Target, DUF2470 domain-containing protein: MPHIFESDVVAAILRHMNVDHADDNFLIARAFATASDLKITDAVMTDLDGHSGVWQITRAGIPEELRVPWPGGPIDERAAVRREIVALYDVACEKLGIEPRPH
Starting nanobody, numbered straight along the chain as shown: QVQLVESGGGSVQAGGSLRLSCAASGSISSFGSKAWFRQAPGKGREGVAVITNGKTYADAVKGRFTISQDNAKNTLYLQMNSLKPEDTAMYYCAASSIKLSTDYGYHEALMVYWGQGTQVTVSS

Structure prediction before any mutation:
Amino acid sequence: MPHIFESDVVAAILRHMNVDHADDNFLIARAFATASDLKITDAVMTDLDGHSGVWQITRAGIPEELRVPWPGGPIDERAAVRREIVALYDVACEKLGIEPRPH
Amino acid sequence: QVQLVESGGGSVQAGGSLRLSCAASGSISSFGSKAWFRQAPGKGREGVAVITNGKTYADAVKGRFTISQDNAKNTLYLQMNSLKPEDTAMYYCAASSIKLSTDYGYHEALMVYWGQGTQVTVSS
């Protein structure tokens, strides 16, 4: 069973990603979402647990869920969430052929 | 821009052996994760073997298959022994720059580079 983080921890992480790193959400969505001729117009992080992060992405006004596993495997600490999101960002950049920013 | 090319597939009788090769256009040692996947007709693509910090195998092939790499030849290998008809599949080599965990299984979605595949057919 995946680790379930405390609700205030999840809320803080989601706020950080959605306010300060919205471009990263967009890159992750572009890299991991099923291929489509419809452009992704919105990507927000909506949840996370010890196994994966969850984003809601929007195409032509229609939302869909995107669940992406943590590259380092199961986690149970808040600090590990940041590490795994950075890893997902790096994979996303590699898939898209974009040079990642320094961390 | 990174190219992976599989070879060594073919037809073999049950009990036989094959060695698959995956030639990389860049340095194979620079990839944190290197893996073999397979896809049987009408089925999803599944992980077979992976090199990250160590080597991990799917239960169905454990003891029969060996993943290895030769950095000088820039090549990833899959030695397949004691082949069974259920091993019949298209075999793919895959890689990622990031060292992926195998703690809870292979994640096809996290592999970045893929070969086009080589067919392995095992007859009874």

The complexes and binding outcomes on this page all come from a structure prediction model; none has been measured in the laboratory.

The first design carries two mutations in the CDR3 loop of the starting nanobody, Leu110 to Phe and Tyr113 to Phe. Once they are adopted, the binder is predicted to bind the target more tightly, and this version becomes the reference. Leu110 packs on the target's Phe32, Pro69 and Pro71. Phe110 keeps all three and adds Val68 and Leu88, probably because its ring is larger and still nonpolar. Tyr113 has a hydrogen bond to Glu94 and packs on it, whereas Phe113 has no hydroxyl to bond with and makes only slight contact. Nearby, the binder's Ile98 gains Pro71 and its Tyr104 gains Pro69, while the backbone hydrogen bonds from Ser97 to Glu94 and from Met111 to Lys95 disappear. The two mutations come together, so neither can be credited alone.

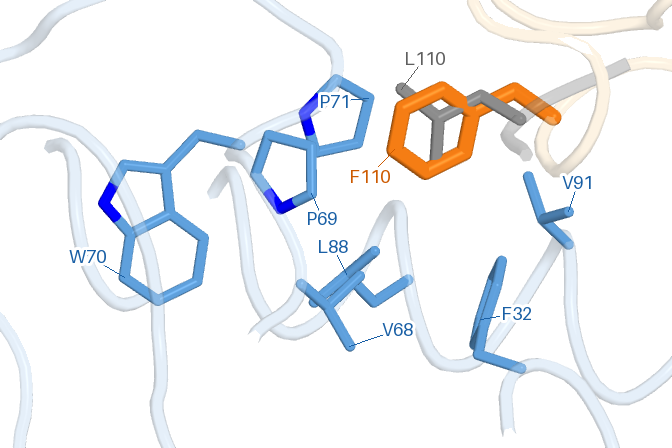
Leu110 to Phe on the binder, old side chain in gray and new one in orange, with the target's Phe32, Val68, Pro69, Trp70, Pro71, Leu88 and Val91 in blue. The close-ups each come from a single predicted structure, whose polar contacts are dashed; only those that persist from model to model count as bonds in the text.

The next design changes four CDR3 residues: Ser97 to Asn, Leu100 to Asp, Phe110 to Tyr and Val112 to Pro. Here the four mutations are predicted to lower binding by a wide margin, and the reference stays as it was. In the reference, Ser97 hydrogen-bonds to Glu94, Leu100 packs on Pro71, Phe110 fills the patch around Phe32 and Leu88, and Val112 lies against Glu94 and Lys95. The model can't place the new version with confidence, so there are no new contacts to compare. One likely problem is Asp100, which puts a charge where a nonpolar side chain meets a proline. The result doesn't say how much each of the others matters.

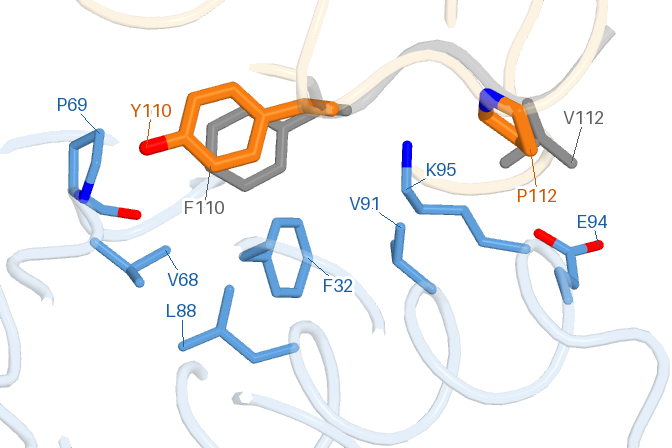
Phe110 to Tyr and Val112 to Pro, laid onto the earlier design's pose, with the target's Phe32, Val68, Pro69, Leu88, Val91, Glu94 and Lys95.

Another four-residue design follows, again in CDR3: Leu100 to Phe, Tyr104 to Trp, Ala109 to Gly and Phe113 to Tyr. Compared with the reference, it is predicted to produce tighter binding, and all four mutations are carried forward. Tyr104 packs on Pro69, Gly73 and Pro74. Trp104 keeps those contacts, reaches His51 as well, and hydrogen-bonds through its side chain to the backbone of Trp70. Tyr113 regains the hydrogen bond and packing on Glu94 that Phe113 lacks. Phe100 still packs on Pro71, as Leu100 does, and Gly109 keeps the backbone hydrogen bond to Lys95. The gain may come largely from tryptophan's broad aromatic surface and its ability to hydrogen-bond, though the four are not tested separately.

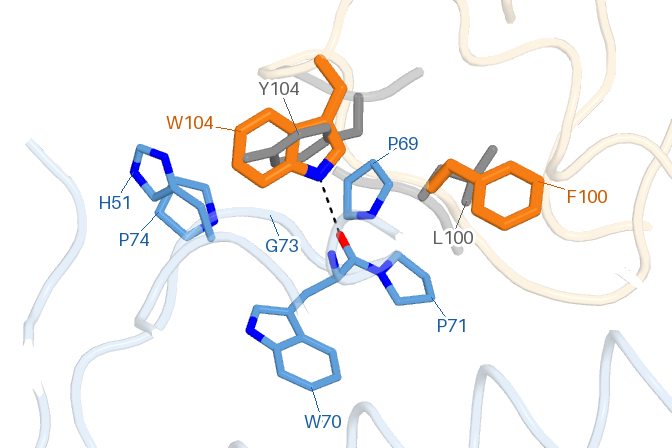
Tyr104 to Trp and Leu100 to Phe, with the target's His51, Pro69, Trp70, Pro71, Gly73 and Pro74.

The next design makes two mutations, Ser97 to Asn and Gly109 to Ala, the second of which puts back the starting residue. Once both are adopted, the binder is predicted to bind the target more loosely, so the reference keeps Ser97 and Gly109. The direct contacts look healthy: Asn97 retains the hydrogen bond to Glu94 and packs on it too, and Ala109 retains the backbone hydrogen bond to Lys95. What goes missing is the packing of the binder's Ile98 on Pro71. Both new side chains are larger than the old ones, which may nudge the loop slightly, but the contacts don't settle the matter.

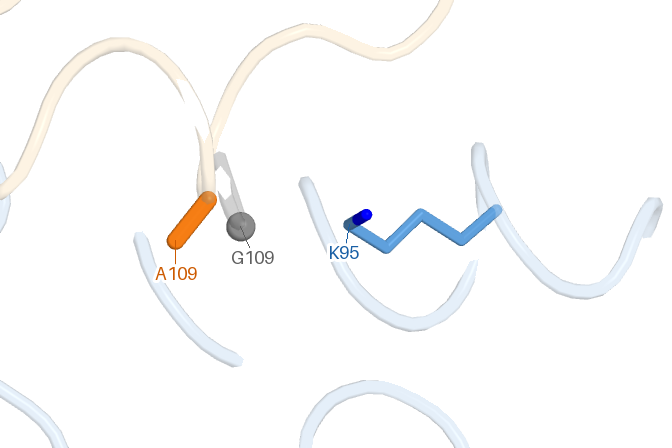
Gly109 to Ala on the binder, with the target's Lys95.

One mutation in CDR2, Tyr57 to Ser, is now paired with one in CDR3, Phe110 to Met. Here the pair is predicted to lower binding, and neither is kept. Position 57 has no lasting contact with the target before or after, so the visible difference is at 110. Phe110 packs on Phe32, Val68, Pro69, Pro71 and Leu88, while Met110 holds only Phe32, Pro71 and Leu88. Methionine is nonpolar but has no flat ring, which may be why it covers this patch less well. An indirect effect of losing Tyr57 can't be excluded.

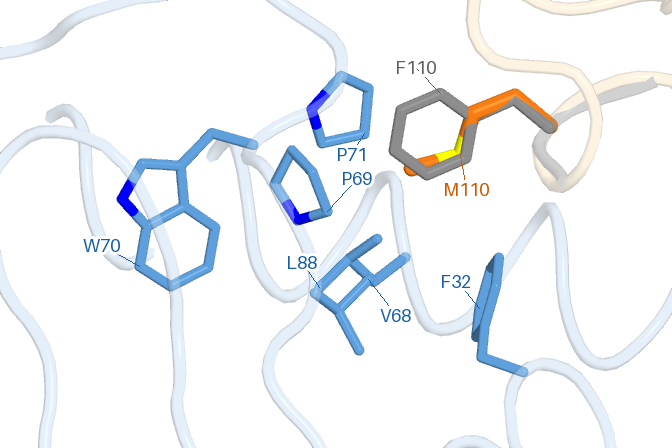
Phe110 to Met, with the target's Phe32, Val68, Pro69, Trp70, Pro71 and Leu88.

The following design has four CDR3 mutations: Ile98 to Ser, Asp103 to Lys, Gly109 to Arg and Tyr113 to Ile. Against the reference, the model expects much looser binding, and none of them is carried on. Ile98 packs on Pro71 and Val91, Asp103 on Pro74, and Tyr113 both packs on and hydrogen-bonds to Glu94, while Gly109 gives a backbone hydrogen bond to Lys95. The mutated binder has no reliable predicted placement. Arg109 may be a particular burden, since it brings a large positive side chain close to the positively charged Lys95, but four changes at once leave the blame shared.

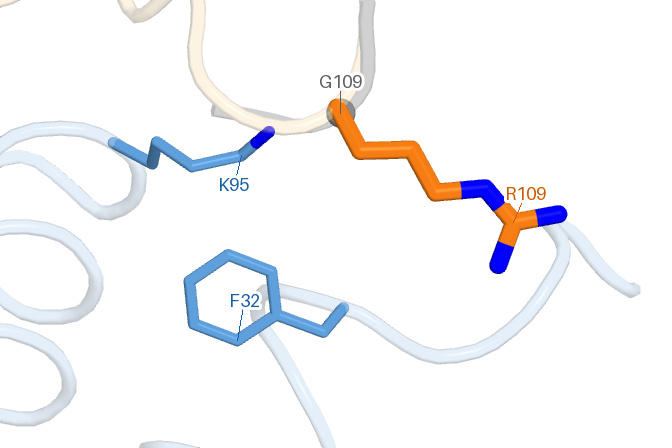
Gly109 to Arg, laid onto the earlier design's pose, with the target's Phe32 and Lys95.

Four more CDR3 positions change together in the next design: Phe100 to Arg, Phe110 to Trp, Val112 to Phe and Tyr113 to Phe. Once they are in place, the binder is predicted to bind the target far more loosely, and the reference is unchanged. The residues replaced include the ring on Pro71 (Phe100), the ring in the Phe32 and Leu88 patch (Phe110), the small nonpolar side chain on Glu94 and Lys95 (Val112), and the tyrosine bonded to Glu94. The model again gives no trustworthy pose. A charged Arg100 is a plausible poor match for nonpolar Pro71, though the result doesn't single it out.

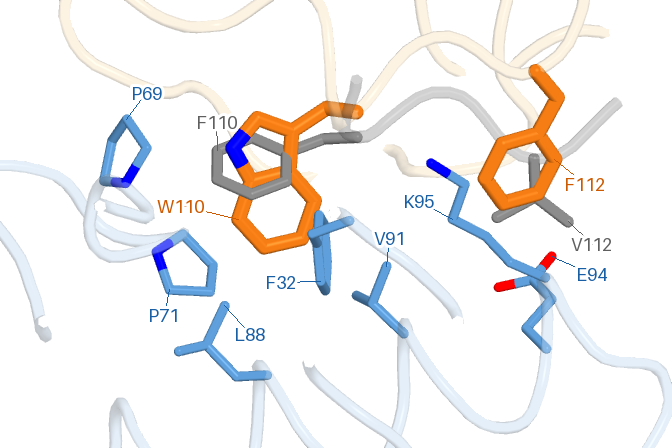
Phe110 to Trp and Val112 to Phe, with the target's Phe32, Pro69, Pro71, Leu88, Val91, Glu94 and Lys95.

Next come two CDR3 mutations, Ile98 to Thr and Tyr113 to Ser. Here they are predicted to lower binding sharply, and the reference keeps Ile98 and Tyr113. This time the pose can be read. Thr98 still packs on Val91 but loses Pro71, and Ser113 has no stable contact with the target, so both the packing and the hydrogen bond on Glu94 are gone. The binder's Phe100 picks up Val91, which doesn't make up for it in the prediction. The likely reason is size: both replacements are smaller and leave surface uncovered. The design doesn't show which loss weighs more.

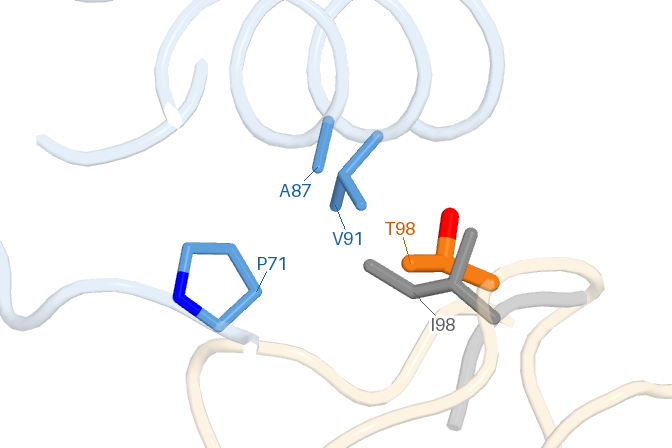
Ile98 to Thr, with the target's Pro71, Ala87 and Val91.

The next design pairs Ser101 to Pro with Phe110 to Glu, both in CDR3. Set beside the reference, it is predicted to give far looser binding, and both mutations are dropped. Ser101 shares a backbone-to-backbone hydrogen bond with Pro71 and packs on Gly72, and Phe110 sits among Phe32, Val68, Pro69, Pro71 and Leu88. No dependable pose comes back for the new version. Glu110 would place a negative charge in a strongly nonpolar patch, a likely source of trouble, although Pro101 may contribute too.

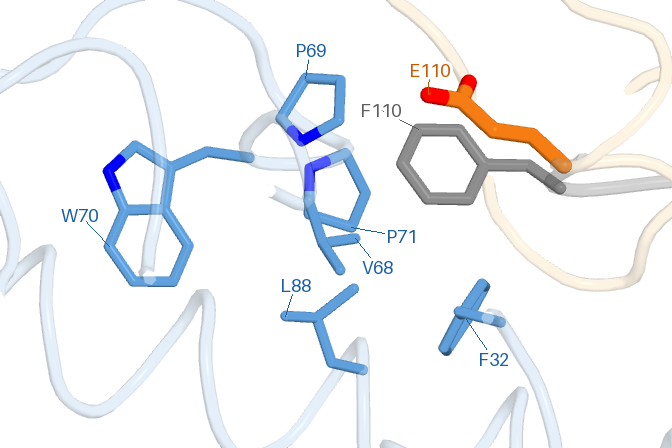
Phe110 to Glu, laid onto the earlier design's pose, with the target's Phe32, Val68, Pro69, Trp70, Pro71 and Leu88.

In CDR3 again, this design combines Ser97 to Glu, Phe100 to Val, Trp104 to Tyr and Phe110 to Met. Once the set is adopted, the binder is predicted to bind the target much more loosely, and the reference stands. The mutations touch the hydrogen bond from Ser97 to Glu94, the packing of Phe100 on Pro71, the wide contact and hydrogen bond of Trp104 around Trp70, and the ring of Phe110. The model loses confidence in where the binder sits. Glu97 would face Glu94 with the same negative charge, which probably hurts, but the other three can't be cleared.

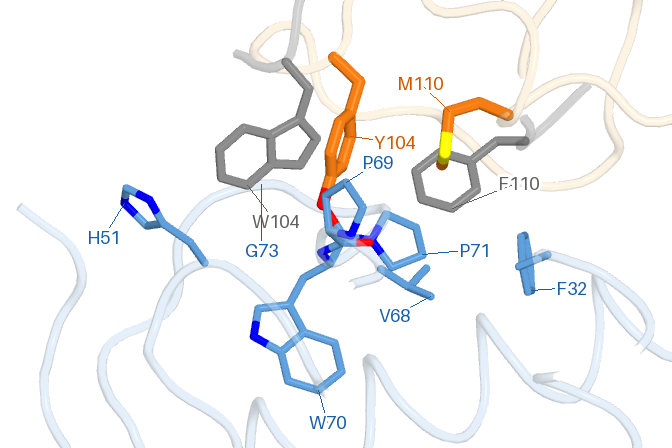
Trp104 to Tyr and Phe110 to Met, laid onto the earlier design's pose, with the target's Phe32, His51, Val68, Pro69, Trp70, Pro71 and Gly73.

The next design changes two CDR3 residues, Thr102 to Leu and Met111 to Ile. Here the two mutations are predicted to raise binding by a large margin, and they join the reference. Neither works by direct contact: position 102 has no lasting contact in either version, and position 111 only grazes Lys95 in both. The changes appear around them. Trp104 now hydrogen-bonds through its side chain to the backbone of Pro71 and packs on Gly72, and His107 packs on Phe32. In exchange, Phe100 loses its packing on Pro71, and Ser101 loses both its backbone hydrogen bond with Pro71 and its packing on Gly72. The benefit may come from a better-shaped loop, but the contacts alone don't account for its size.

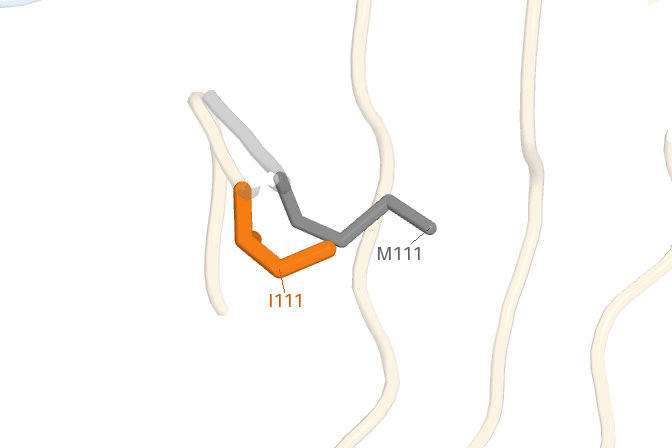
Met111 to Ile on the binder, with no target residue close enough to be drawn.

Four CDR3 mutations follow: Ser97 to Asp, Phe100 to Met, Tyr106 to Leu and Tyr113 to Lys. Relative to the reference, the predicted result is far looser binding, and none is retained. In the updated reference only Ser97 has a firm contact among these, its hydrogen bond to Glu94. Phe100 lightly touches Pro71, Tyr106 touches Pro69, and Tyr113 touches Glu94. The new version has no pose the model trusts. Asp97 would set a negative charge near that of Glu94, a reasonable suspect, and Lys113, whose opposite charge might seem helpful there, doesn't rescue the set.

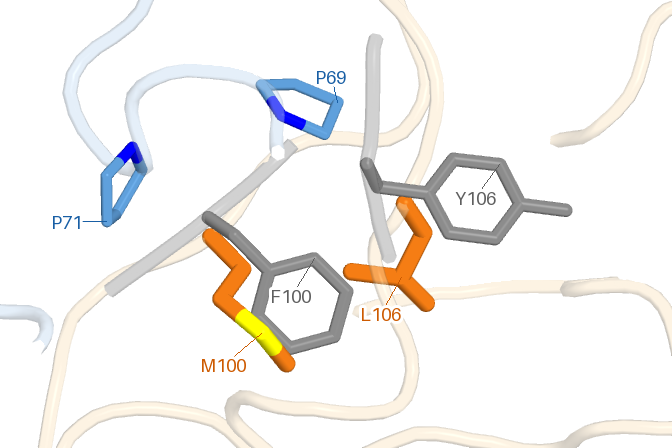
Phe100 to Met and Tyr106 to Leu, laid onto the earlier design's pose, with the target's Pro69 and Pro71.

The next design alters Trp104 to Leu, Gly105 to Ile, His107 to Phe and Gly109 to Val, all in CDR3. Once these are made, the binder is expected to bind the target far more loosely, and the reference is kept. Trp104 gives up its hydrogen bond to the Pro71 backbone and its packing on Gly72, Gly73 and Pro74, and Leu104 finds no stable contact in return. Phe107 likewise loses the hold of His107 on Phe32, Val68 and Pro69. Val109 keeps the backbone hydrogen bond to Lys95 and adds Phe32, while Phe100 and Ser101 recover their contacts with Pro71 and, for Ser101, Gly72. Those gains don't compensate. Part of the loss probably lies in leucine's side chain, which can't hydrogen-bond.

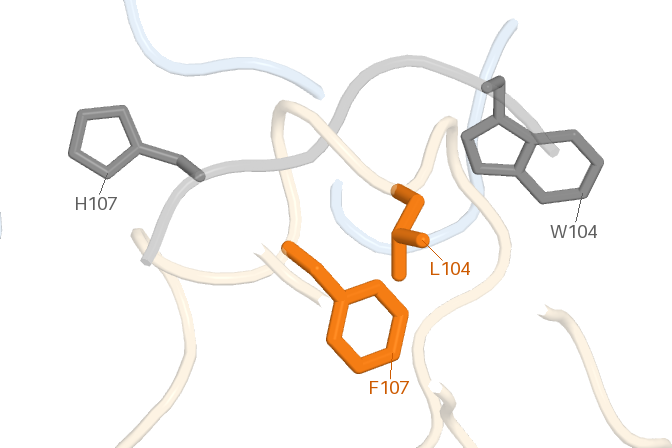
Trp104 to Leu and His107 to Phe, with the old binder laid onto the new pose and no target residue close enough to be drawn.

Two CDR3 mutations come next, Lys99 to Arg and Phe110 to Trp. Here the pair is predicted to lower binding greatly, and the reference keeps Lys99 and Phe110. Position 99 makes only light contact either way, with Pro71 and Gly72 before and Pro71 alone after. Trp110 is well buried by count of neighbors, packing on Phe32, Pro69, Trp70, Pro71 and Leu88, though it lets go of Val68. Meanwhile Trp104 loses its hydrogen bond to the Pro71 backbone. Tryptophan's extra bulk may disturb the loop, but the contacts only partly explain so large a drop.

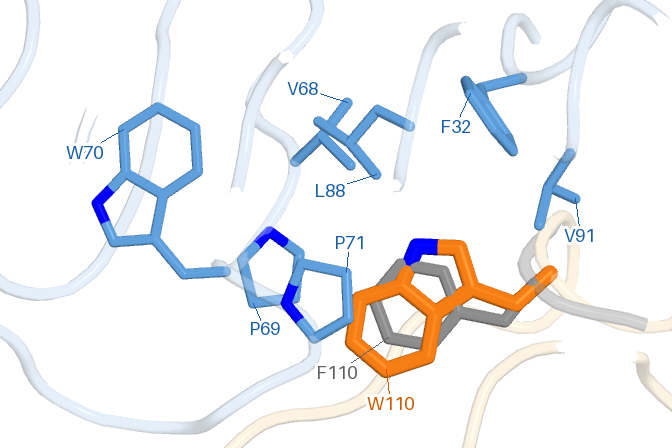
Phe110 to Trp, with the target's Phe32, Val68, Pro69, Trp70, Pro71, Leu88 and Val91.

The next design joins His107 to Ser with Phe110 to Met, both in CDR3. Measured against the reference, the model predicts far looser binding, so both are discarded. His107 packs on Phe32, Val68 and Pro69, and Ser107 retains only Phe32. Met110 stays on Phe32 and Pro71 and gains Pro69, but loses Val68 and Leu88. Val68 is thus left without either partner. Losing two rings from neighboring contacts is a likely cause, with the shares unknown.

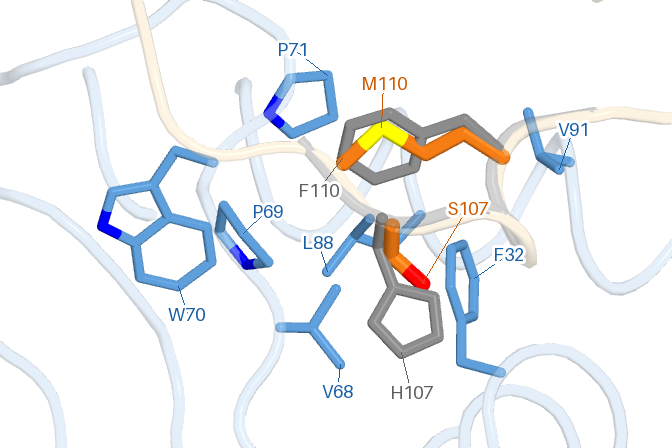
Phe110 to Met and His107 to Ser, with the target's Phe32, Val68, Pro69, Trp70, Pro71, Leu88 and Val91.

Two positions with little contact of their own change in this design, Gly105 to Ala and Ile111 to Pro. Once both are adopted, the binder is predicted to bind the target much more loosely, and the reference remains. Gly105 lightly touches Pro69 and Trp70, and Ile111 lightly touches Lys95; after mutation neither position has a stable contact. The larger effect is that the whole pose moves, costing Trp104 its hydrogen bond to the Pro71 backbone and its packing on Gly72, and His107 its packing on Phe32. Proline is rigid and may not suit the loop's shape at 111, though Ala105 could also play a part.

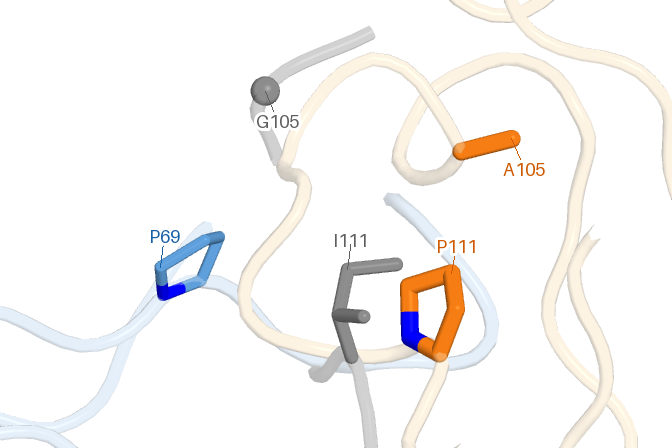
Ile111 to Pro and Gly105 to Ala, with the target's Pro69.

The next design takes four CDR3 mutations: Trp104 to Leu, Gly105 to Ala, Phe110 to Met and Ile111 to Tyr. Here they are predicted to lower binding heavily, and none enters the reference. Trp104 bonds to the backbone of Pro71 and covers Gly72 to Pro74, and Phe110 packs on Phe32, Val68, Pro71 and Leu88. The model finds no convincing placement once they are replaced. Both lose their aromatic rings, which probably matters, but Ala105 and Tyr111 change at the same time.

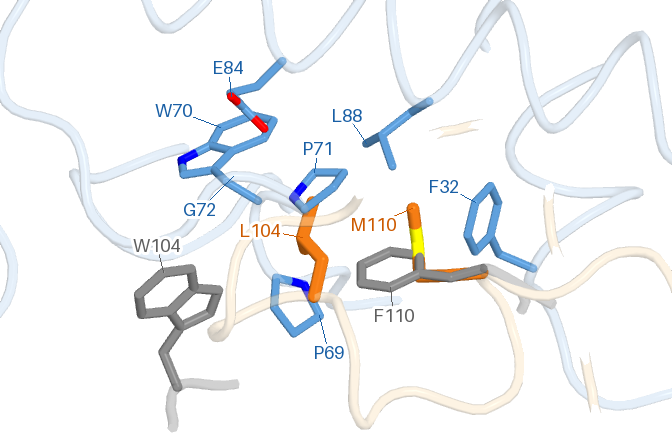
Phe110 to Met and Trp104 to Leu, laid onto the earlier design's pose, with the target's Phe32, Pro69, Trp70, Pro71, Gly72, Glu84 and Leu88.

Another four CDR3 mutations make up this design: Tyr106 to Asn, His107 to Asn, Gly109 to Arg and Tyr113 to Ala. Compared with the reference, it is predicted to produce far looser binding, and the reference is left alone. His107 packs on Phe32, Val68 and Pro69, Gly109 makes the backbone hydrogen bond to Lys95, and Tyr106 and Tyr113 only brush Pro69 and Glu94. The mutated binder can't be placed reliably. Arg109 near Lys95 again sets like charges together, a probable cost that can't be separated from the rest.

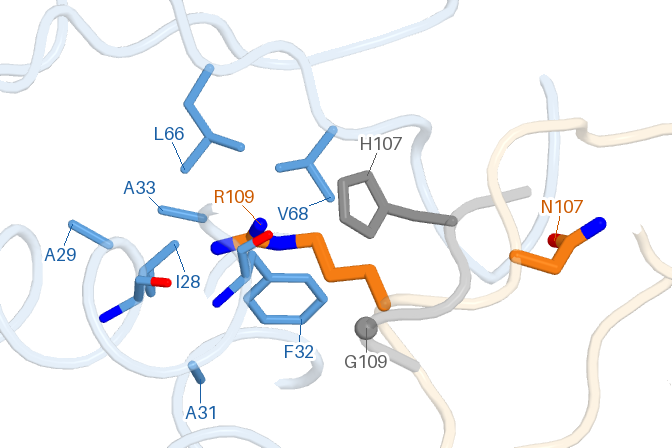
Gly109 to Arg and His107 to Asn, laid onto the earlier design's pose, with the target's Ile28, Ala29, Ala31, Phe32, Ala33, Leu66 and Val68.

The best design overall is therefore the reference set by Thr102 to Leu and Met111 to Ile. It also carries Leu100 to Phe, Tyr104 to Trp, Ala109 to Gly and Leu110 to Phe, and has its original Tyr113. It is predicted to bind far more tightly than the starting nanobody, with a confidently modelled interface.

Final nanobody: QVQLVESGGGSVQAGGSLRLSCAASGSISSFGSKAWFRQAPGKGREGVAVITNGKTYADAVKGRFTISQDNAKNTLYLQMNSLKPEDTAMYYCAASSIKFSLDWGYHEGFIVYWGQGTQVTVSS

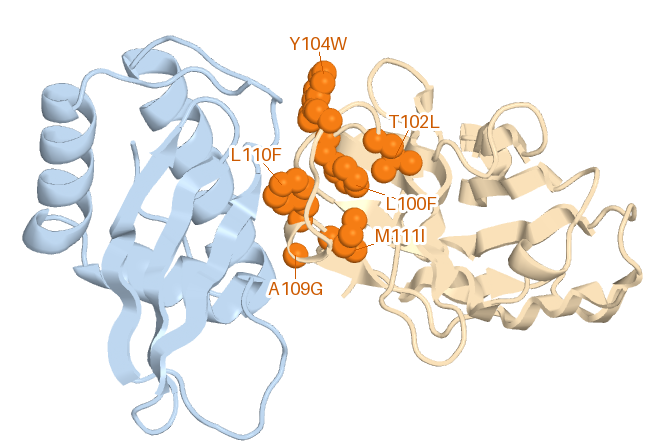
The whole final complex, target in pale blue and binder in pale orange, with the side chains that differ from the start shown as orange spheres.

For this target, the predictions favor a CDR3 loop that covers a nonpolar patch and meets the charged pair beside it. Position 110 sits on Phe32, Val68, Pro71 and Leu88 and favors phenylalanine. Every design that replaces it with Met, Trp, Tyr or Glu is predicted to be worse, though always alongside other mutations. Position 104 favors tryptophan, which covers Gly72 to Pro74 and hydrogen-bonds to the Pro71 backbone; leucine and a return to tyrosine appear only in weaker sets. His107 adds packing on Phe32, Val68 and Pro69, and Ile98 covers Pro71 and Val91, where smaller, more polar side chains do poorly.

Near Glu94 and Lys95, the predictions favor a small serine at 97 that hydrogen-bonds to Glu94, glycine at 109 with its backbone bond to Lys95, and valine at 112 against both. Acidic residues at 97 and arginine at 109 are best avoided, since each brings like charges together. Tyrosine at 113 is a reasonable default, but its value is less certain: phenylalanine there is part of one improved design, and the tyrosine's contact is slight in the final one.

Residues that hardly touch the target still deserve care. Leucine at 102 and isoleucine at 111 come with the largest predicted gain, as a pair, while proline or tyrosine at 111 and alanine or isoleucine at 105 appear only in designs that do much worse. The loop's shape seems to matter as much as its contacts, so changes at these positions are best tested one at a time.